# Shaping a nanobody against a LexA-type DNA-binding protein

Our target is a Paenibacillus protein containing a LexA repressor DNA-binding domain. The site is a largely helical surface where hydrophobic side chains lie among charged ones.

Target sequence: MKPITDKEKEVLEALIMIVARDHYPPTLRELAKEVGLSSTAVIHGLLERLEYKGYIQRGHNKPRALRVIKGVVDDIETTTAQEA

Starting nanobody: EVQLVESGGGLVQPGGSLRLSCAASGFTISYFYLSWVRQAPGKGLEWIGRITLFGTTTYNPSLQSLVTISRDNSKNTLYLQMNSLRAEDTATYYCARDGGVRTLRLDYWGQGTTVTVSS

A model of the two together, with the target as the first chain:
């Protein structure tokens, strides 16, 4: 997987957690609120970079069309706490 | 059903070390931030630290030299290692699931485990 910035990581973690918590993906607005962003341009840019880097998929012009690539979730589930 | 169960508390001498465990069930710990919080007798809640989905830990600056948070995702268990304990560290220690990113949103709590540091 391509490296991501700390802010991109925060957005990805929020997306994973919201899906696990709520059992469906957030809207873009909901995701932005969760990570403390008020600008739609900023959250769009972060999601565009995450999609380019292979971490997520975005649906075309549909609400709640964000999803995490399955391999990313599987990698998190198998990660040990070695870095803590 | 989401449950968190702390264990490993007890009586320890000043200067001692202790590792607390938090066994989670009903959810996968690697999908959430997880926090440790403590409450000393007669005092308010004090946040100790958290671990993120990717394993990054952040700590209350006043405690960071004394504590280490880790987890074992295969056992769905969170840990708190405490070192160089002093009487002021006597408290009930809770683990909690955190459903927030920018703000603490501790939605499920364990019952707590009591640590007593006695001189």
């Amino acid at each position: 997987m391509k490296p991501i910035t700390d802010k991109e990581k925060e957005v990805l973690e929020a997306l994973i957690m919201i899906v696990a918590r709520d059992h469906y993906p957030p809207t873009l607005r909901e995701l932005a609120k969760e990570v403390g962003l008020s600008s739609t341009a900023v959250i769009h840019g972060l999601l565009e970079r995450l999609e380019y880097k292979g971490y997520i998929q975005r649906g075309h012009n549909k609400p709640r069309a964000l999803r995490v690539i399955k391999g990313v979730v599987d990698d998190i589930e198998t990660t040990t706490a070695q870095e803590a | 059903e989401v449950q968190l169960v702390e264990s490993g508390g007890g009586l320890v001498q000043p200067g001692g070390s202790l590792r607390l465990s938090c066994a989670a069930s009903g959810f996968t710990i690697s999908y959430f931030y997880l926090s440790w919080v403590r409450q000393a007798p007669g005092k308010g809640l004090e946040w100790i630290g958290r671990i993120t989905l990717f394993g990054t830990t952040t700590y209350n600056p006043s405690l960071q030299s004394l504590v280490t948070i880790s987890r074992d995702n295969s056992k769905n268990t969170l840990y708190l290692q405490m070192n160089s304990l002093r009487a002021e560290d006597t408290a009930t220690y809770y683990c909690a699931r955190d459903g927030g990113v920018r703000t603490l949103r501790l939605d499920y709590w364990g019952q707590g485990t009591t640590v007593t540091v006695s001189s």

Every structure and binding outcome here is predicted from a modelled interface, not measured. Numbering runs sequentially along each chain, without an antibody scheme.

Let's get our bearings. At the start, the binder's CDR1 loop lies against target Ala20 and its neighbours, CDR2 gathers around target Glu13, and CDR3 reaches target Arg21 and Glu34. Each trial edits the best binder so far, which we call the template, and is compared with it.

## Trial 1

We begin in CDR1 with Phe32→Tyr and Tyr33→Asp, and the design ranks far worse. In the template, Phe32 rests on target Met17, Ala20 and Arg21, while Tyr33 hydrogen-bonds to target Glu13. The variant has no reliable pose, but aspartate could plausibly repel that glutamate.

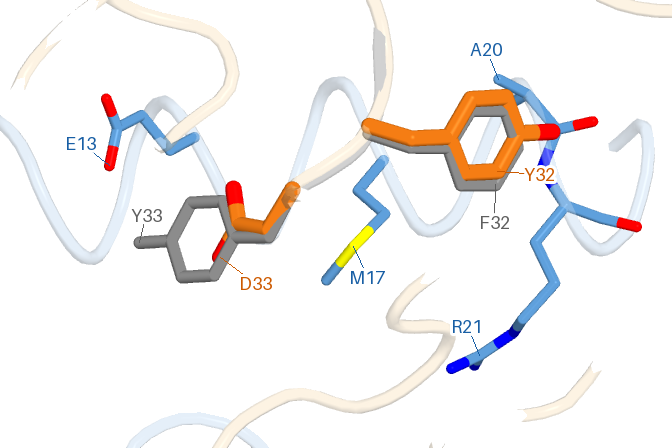
Phe32→Tyr and Tyr33→Asp overlaid on the template pose, with old side chains gray, new ones orange, and target Glu13, Met17, Ala20 and Arg21 blue. Here and below, any dashes link polar atoms that lie close in one sampled model; only those that persist from model to model count as bonds in the text.

## Trial 2

Tyr33→Ile with Val101→Ile leaves predicted binding about the same. Position 33 loses its hydrogen bond, while the larger Ile101 in CDR3 adds contact with target Glu13 and Met17, and CDR2 gains contacts too. Gains may offset the loss; we keep the template.

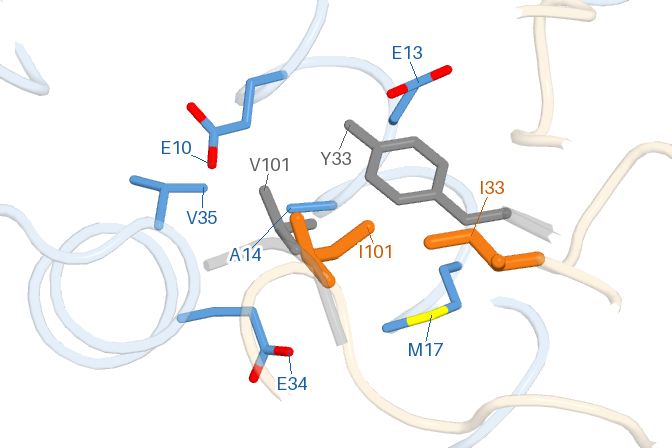
Val101→Ile and Tyr33→Ile near target Glu10, Glu13, Ala14, Met17 and Glu34.

## Trial 3

Together, Tyr33→Lys, Ile51→Phe and Val101→Arg are predicted to weaken binding greatly. The template's Ile51 makes no steady target contact, but Val101 fits against target Glu10, Ala14 and Glu34. Arginine may be too long there, though the variant cannot be placed confidently.

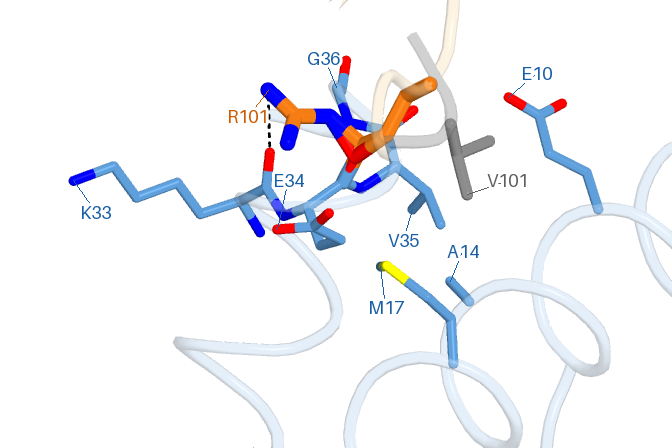
Val101→Arg among target Glu10, Ala14, Met17, Glu34 and Val35.

## Trial 4

With Phe32→Ile and Ile51→Met, the modelled interaction gets much weaker. The new contacts are uncertain. Branched isoleucine may cover target Met17, Ala20 and Arg21 less well than a flat ring, or the edit at 51 may disturb CDR2 indirectly.

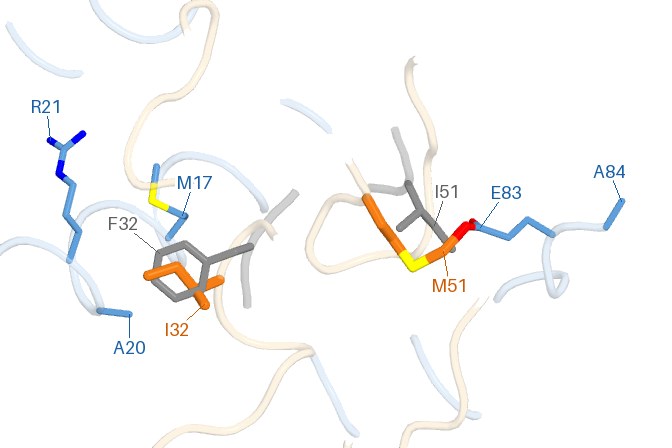
Phe32→Ile and Ile51→Met with target Met17, Ala20 and Arg21.

## Trial 5

Next come Tyr33→Lys and Val101→Leu, and the predicted effect is negative. You might expect lysine to replace tyrosine's hydrogen bond to target Glu13 with a salt bridge, but no dependable pose emerges. Leucine may also fit valine's spot beside target Ala14 poorly.

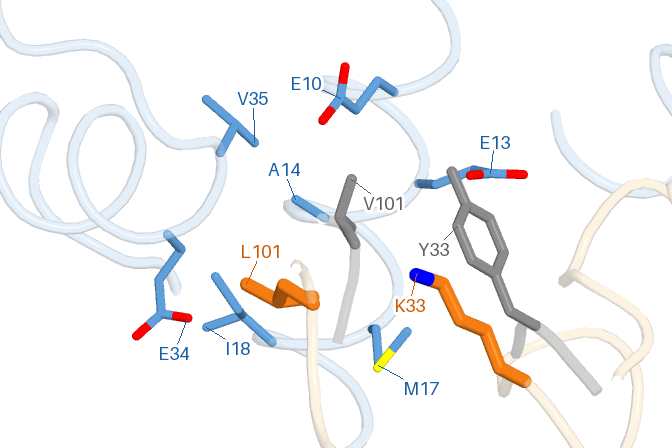
Val101→Leu and Tyr33→Lys beside target Glu13, Ala14, Ile18 and Glu34.

## Trial 6

Leu53→Met, Phe54→Asn and Val101→His are predicted to destabilize the complex severely. In the template's CDR2, Leu53 touches target Glu13 and Ile16, and Phe54 lies against target Lys9, Leu12, Glu13 and Ile76. Small, polar asparagine probably cannot replace that ring, but three edits and an unresolved pose leave the cause open.

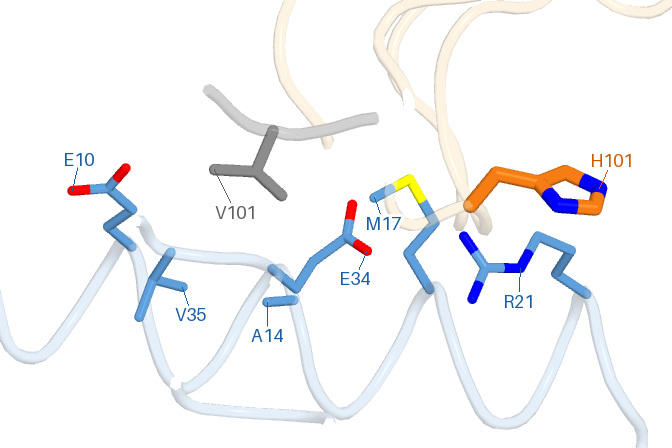
Val101→His overlaid on the template pose, near target Glu10, Ala14 and Glu34.

## Trial 7

The pair Phe32→Asp and Thr52→Lys ranks far worse. It removes both the ring against target Met17 and the hydroxyl that bonds to target Glu13. Without a trustworthy pose, we can only suspect that the new charges are costly to bury.

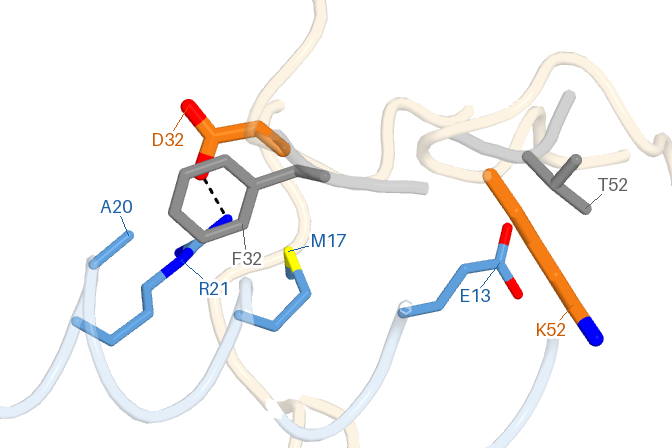
Phe32→Asp and Thr52→Lys with target Glu13, Met17, Ala20 and Arg21.

## Trial 8

Tyr31→Leu and Phe54→Thr are predicted to weaken binding. Tyr31 spans target Ile16, Ala20, Val73 and Glu77, hydrogen-bonding to the last; leucine keeps only Ala20. Thr54 bonds to target Lys9 but trades Leu12, Glu13 and Ile76 for Val72 and Val73. The binder shifts, and its Thr52 loses target Glu13, suggesting that one or both rings help seat it.

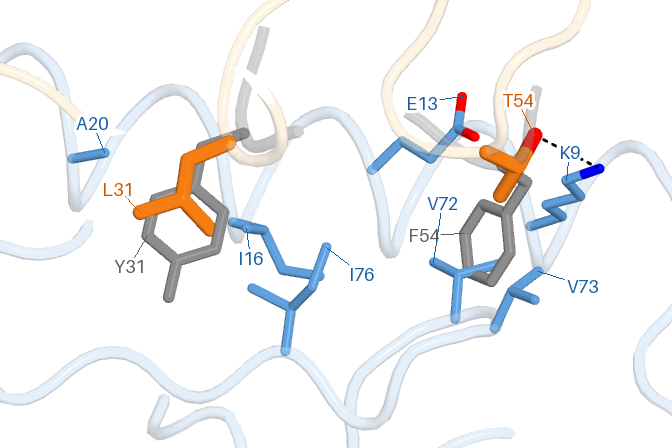
Phe54→Thr and Tyr31→Leu among target Lys9, Ile16, Ala20, Val72 and Val73.

## Trial 9

For Tyr33→Phe with Gly99→Ala, the predicted effect is roughly neutral. Phe33 still touches target Glu13 without the hydrogen bond, so the hydroxyl looks dispensable. Ala99 keeps its backbone bond to target Arg21 and adds packing there, while binder Val101 loses its bond to target Glu34. The template stays.

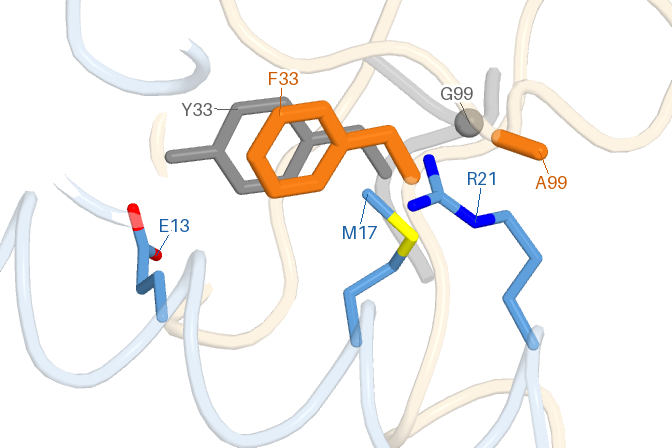
Gly99→Ala and Tyr33→Phe beside target Glu13, Met17 and Arg21.

## Trial 10

Now take Tyr31→Asn, Leu53→Lys and Thr57→Val: the modelled interaction gets far weaker. The template's Tyr31 and Leu53 both cover target Ile16, whereas Thr57 has no steady contact. The new arrangement is unclear, but losing hydrophobic cover is a reasonable explanation.

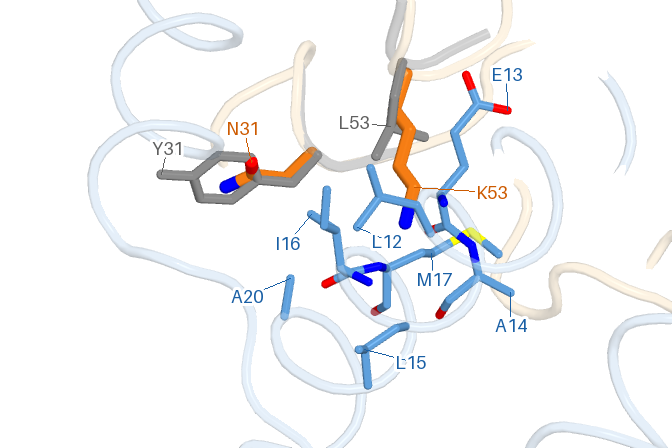
Tyr31→Asn and Leu53→Lys overlaid on the template pose, near target Glu13, Ile16 and Ala20.

## Trial 11

Phe32→Val, Phe54→Leu and Gly100→Tyr have a strongly negative predicted effect. Two contacting rings shrink, and a bulky one arrives where glycine only grazes target Met17 and Glu34. Lost packing or crowding could be responsible; no reliable pose distinguishes them.

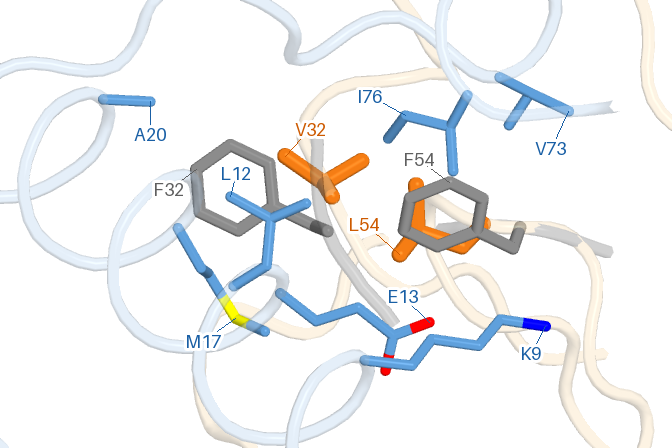
Phe54→Leu and Phe32→Val with target Lys9, Leu12, Met17, Ala20 and Ile76.

## Trial 12

In CDR3, Asp98→Gly with Arg105→Glu ranks about level with the template, which we retain. Position 98 just brushes target Met17 either way. The pose shifts, and position 105 gives up both a salt bridge to target Glu34 and a like-charge approach to target Arg21. Those changes may cancel.

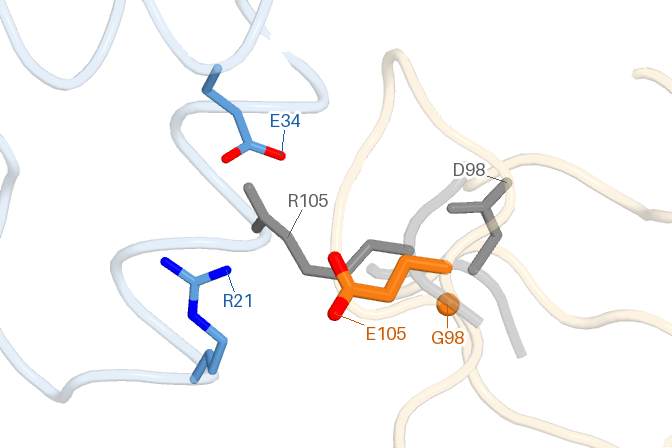
Arg105→Glu and Asp98→Gly with target Arg21 and Glu34.

## Trial 13

Thr52→Asn and Leu53→Ile are predicted to weaken binding sharply. Both look mild, but the template's Thr52 hydrogen-bonds to target Glu13, and Leu53 leans on that same residue. Local geometry may be demanding, although the variant's contacts remain unresolved.

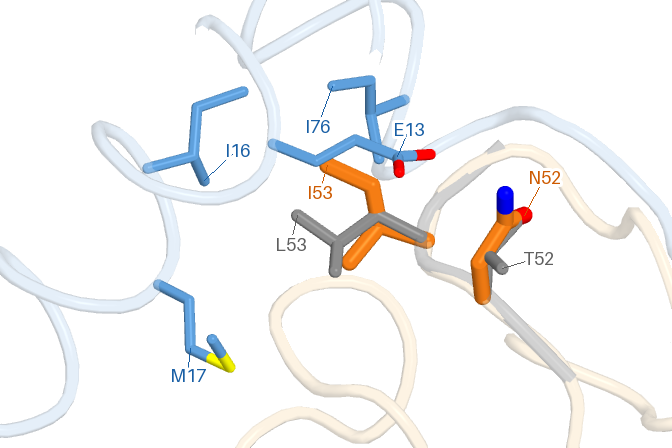
Leu53→Ile and Thr52→Asn overlaid on the template pose, near target Glu13, Ile16, Met17 and Ile76.

## Trial 14

With Phe54→Gln and Thr57→Leu, the design ranks worse. It has no convincing pose. Because Thr57 makes no lasting target contact, the likelier cause is losing the ring against target Leu12 and Ile76.

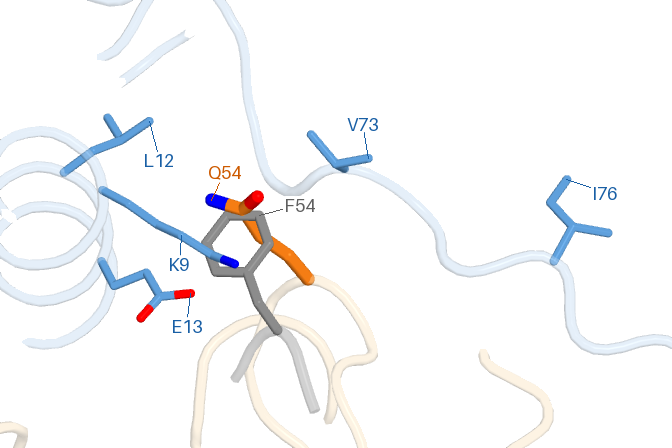
Phe54→Gln among target Lys9, Leu12, Glu13, Val73 and Ile76.

## Trial 15

Tyr33→Arg plus Phe54→Val is predicted to destabilize the complex greatly. Both original rings touch target Glu13, and their replacements cannot be positioned with confidence. Offering an opposite charge apparently does not make up for the aromatic surface removed.

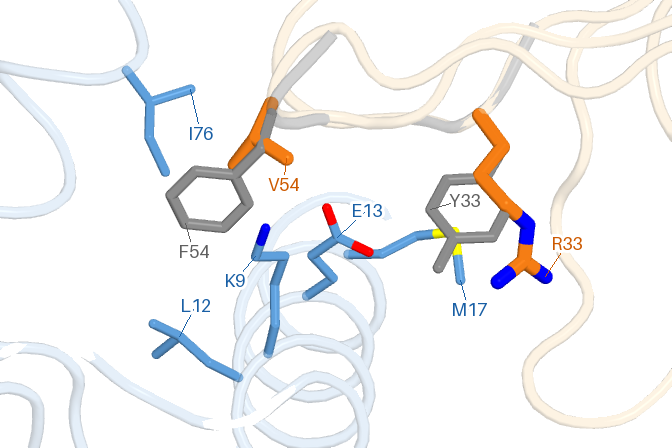
Phe54→Val and Tyr33→Arg overlaid on the template pose, near target Leu12, Glu13, Met17 and Ile76.

## Trial 16

With Leu53→Ile and Val101→Glu, the modelled interaction gets stronger, and both edits enter the template. Ile53 keeps target Glu13 and Ile16 and adds Met17. Glu101 leaves target Glu10 and Ala14 for target Lys33, retaining its backbone bond to Glu34.

The pose shifts, separating binder Arg102 and Arg105 from the like charges of target Lys7 and Arg21, which may help. Since Ile53 is tolerated here, suspicion in trial 13 moves toward Thr52→Asn.

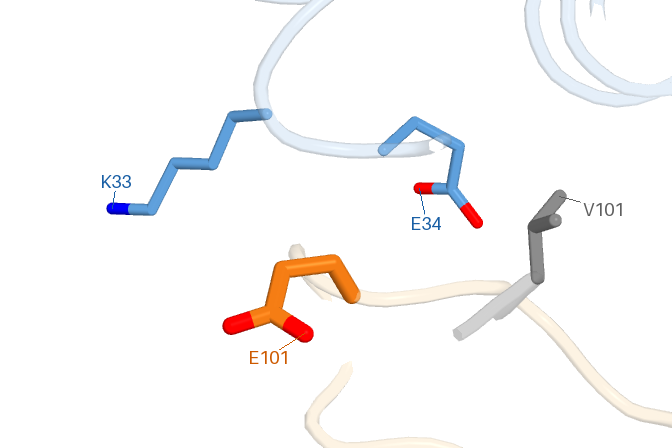
Val101→Glu beside target Lys33 and Glu34, with the old binder overlaid on the new pose.

## Trial 17

Ile53→Gln and Glu101→Val are predicted to strengthen binding, and we carry both forward. Gln53 gives up target Met17 but still touches Glu13 and Ile16, and now hydrogen-bonds to the Glu13 backbone. Val101 settles against target Ala14, Ile18, Glu34 and Val35. Binder Tyr33 gains a bond to the backbone of target Ala14, while binder Phe54 loses its bond to Glu13.

Notice that this design differs from the start only at position 53. Glutamine therefore outranks leucine there, perhaps because it combines packing with a hydrogen bond.

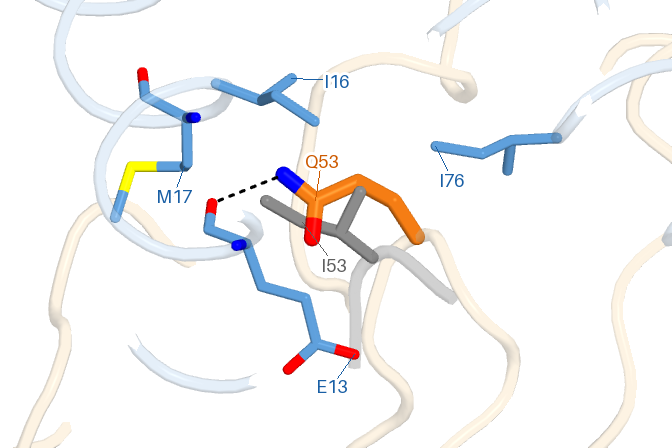
Ile53→Gln with target Glu13, Ile16, Met17 and Ile76.

## Trial 18

Ile29→Phe, Tyr31→Arg and Gly99→Val have a positive predicted effect, and all join the template. Arg31 preserves packing against target Ile16, Ala20 and Val73 while adding a salt bridge to Glu77. Val99 keeps the backbone bond to target Arg21 and adds packing against Met17 and Arg21. Position 29 still has no steady target contact, but binder Ser30 and Asn73 now engage target Ile76. We cannot credit any one edit.

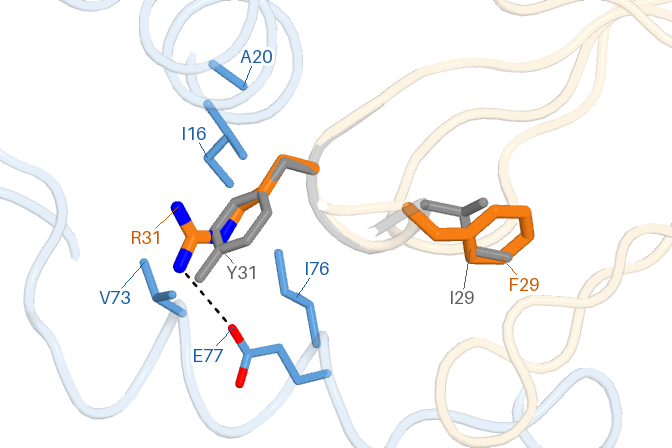
Tyr31→Arg and Ile29→Phe with target Ile16, Ala20, Val73, Ile76 and Glu77.

## What the predictions favor

The best design carries Ile29→Phe, Tyr31→Arg, Leu53→Gln and Gly99→Val. It ranks far better than the start, with a confidently modelled interface.

Final sequence: EVQLVESGGGLVQPGGSLRLSCAASGFTFSRFYLSWVRQAPGKGLEWIGRITQFGTTTYNPSLQSLVTISRDNSKNTLYLQMNSLRAEDTATYYCARDVGVRTLRLDYWGQGTTVTVSS

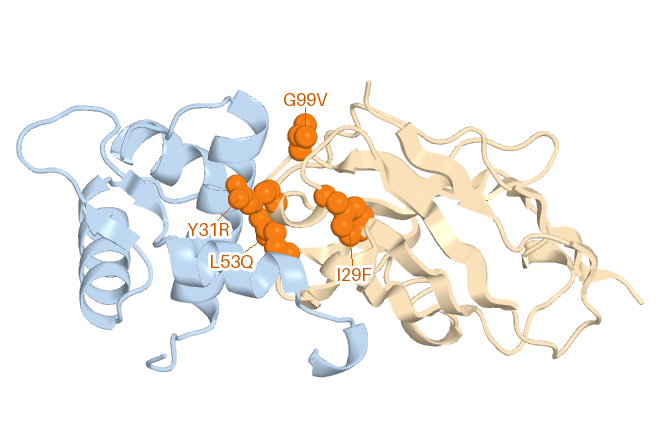
The final complex, with the target pale blue, the binder pale orange, and side chains that differ from the start as orange spheres.

So what does this target want? The predictions favor aromatic rings at binder positions 32 and 54, the first against target Ala20 and Arg21, the second against target Leu12, Ile16 and Ile76. Around target Glu13, they favor neutral hydrogen-bond donors: the binder's Thr52 and Gln53.

At binder position 31, they favor a long side chain that covers hydrophobic surface and reaches target Glu77. Compact valines suit 99 and 101, though 101 accepts other residues in some combinations. In the final model, binder framework residues 71 to 74 also meet target residues 76 to 81, largely through backbone hydrogen bonds; no trial edits them.

The predictions argue against replacing the binder's Phe32, Thr52 or Phe54, shortening residue 31, or putting a charge at 33. Each warning rests on combined edits, but every variant making one of those changes ranks worse.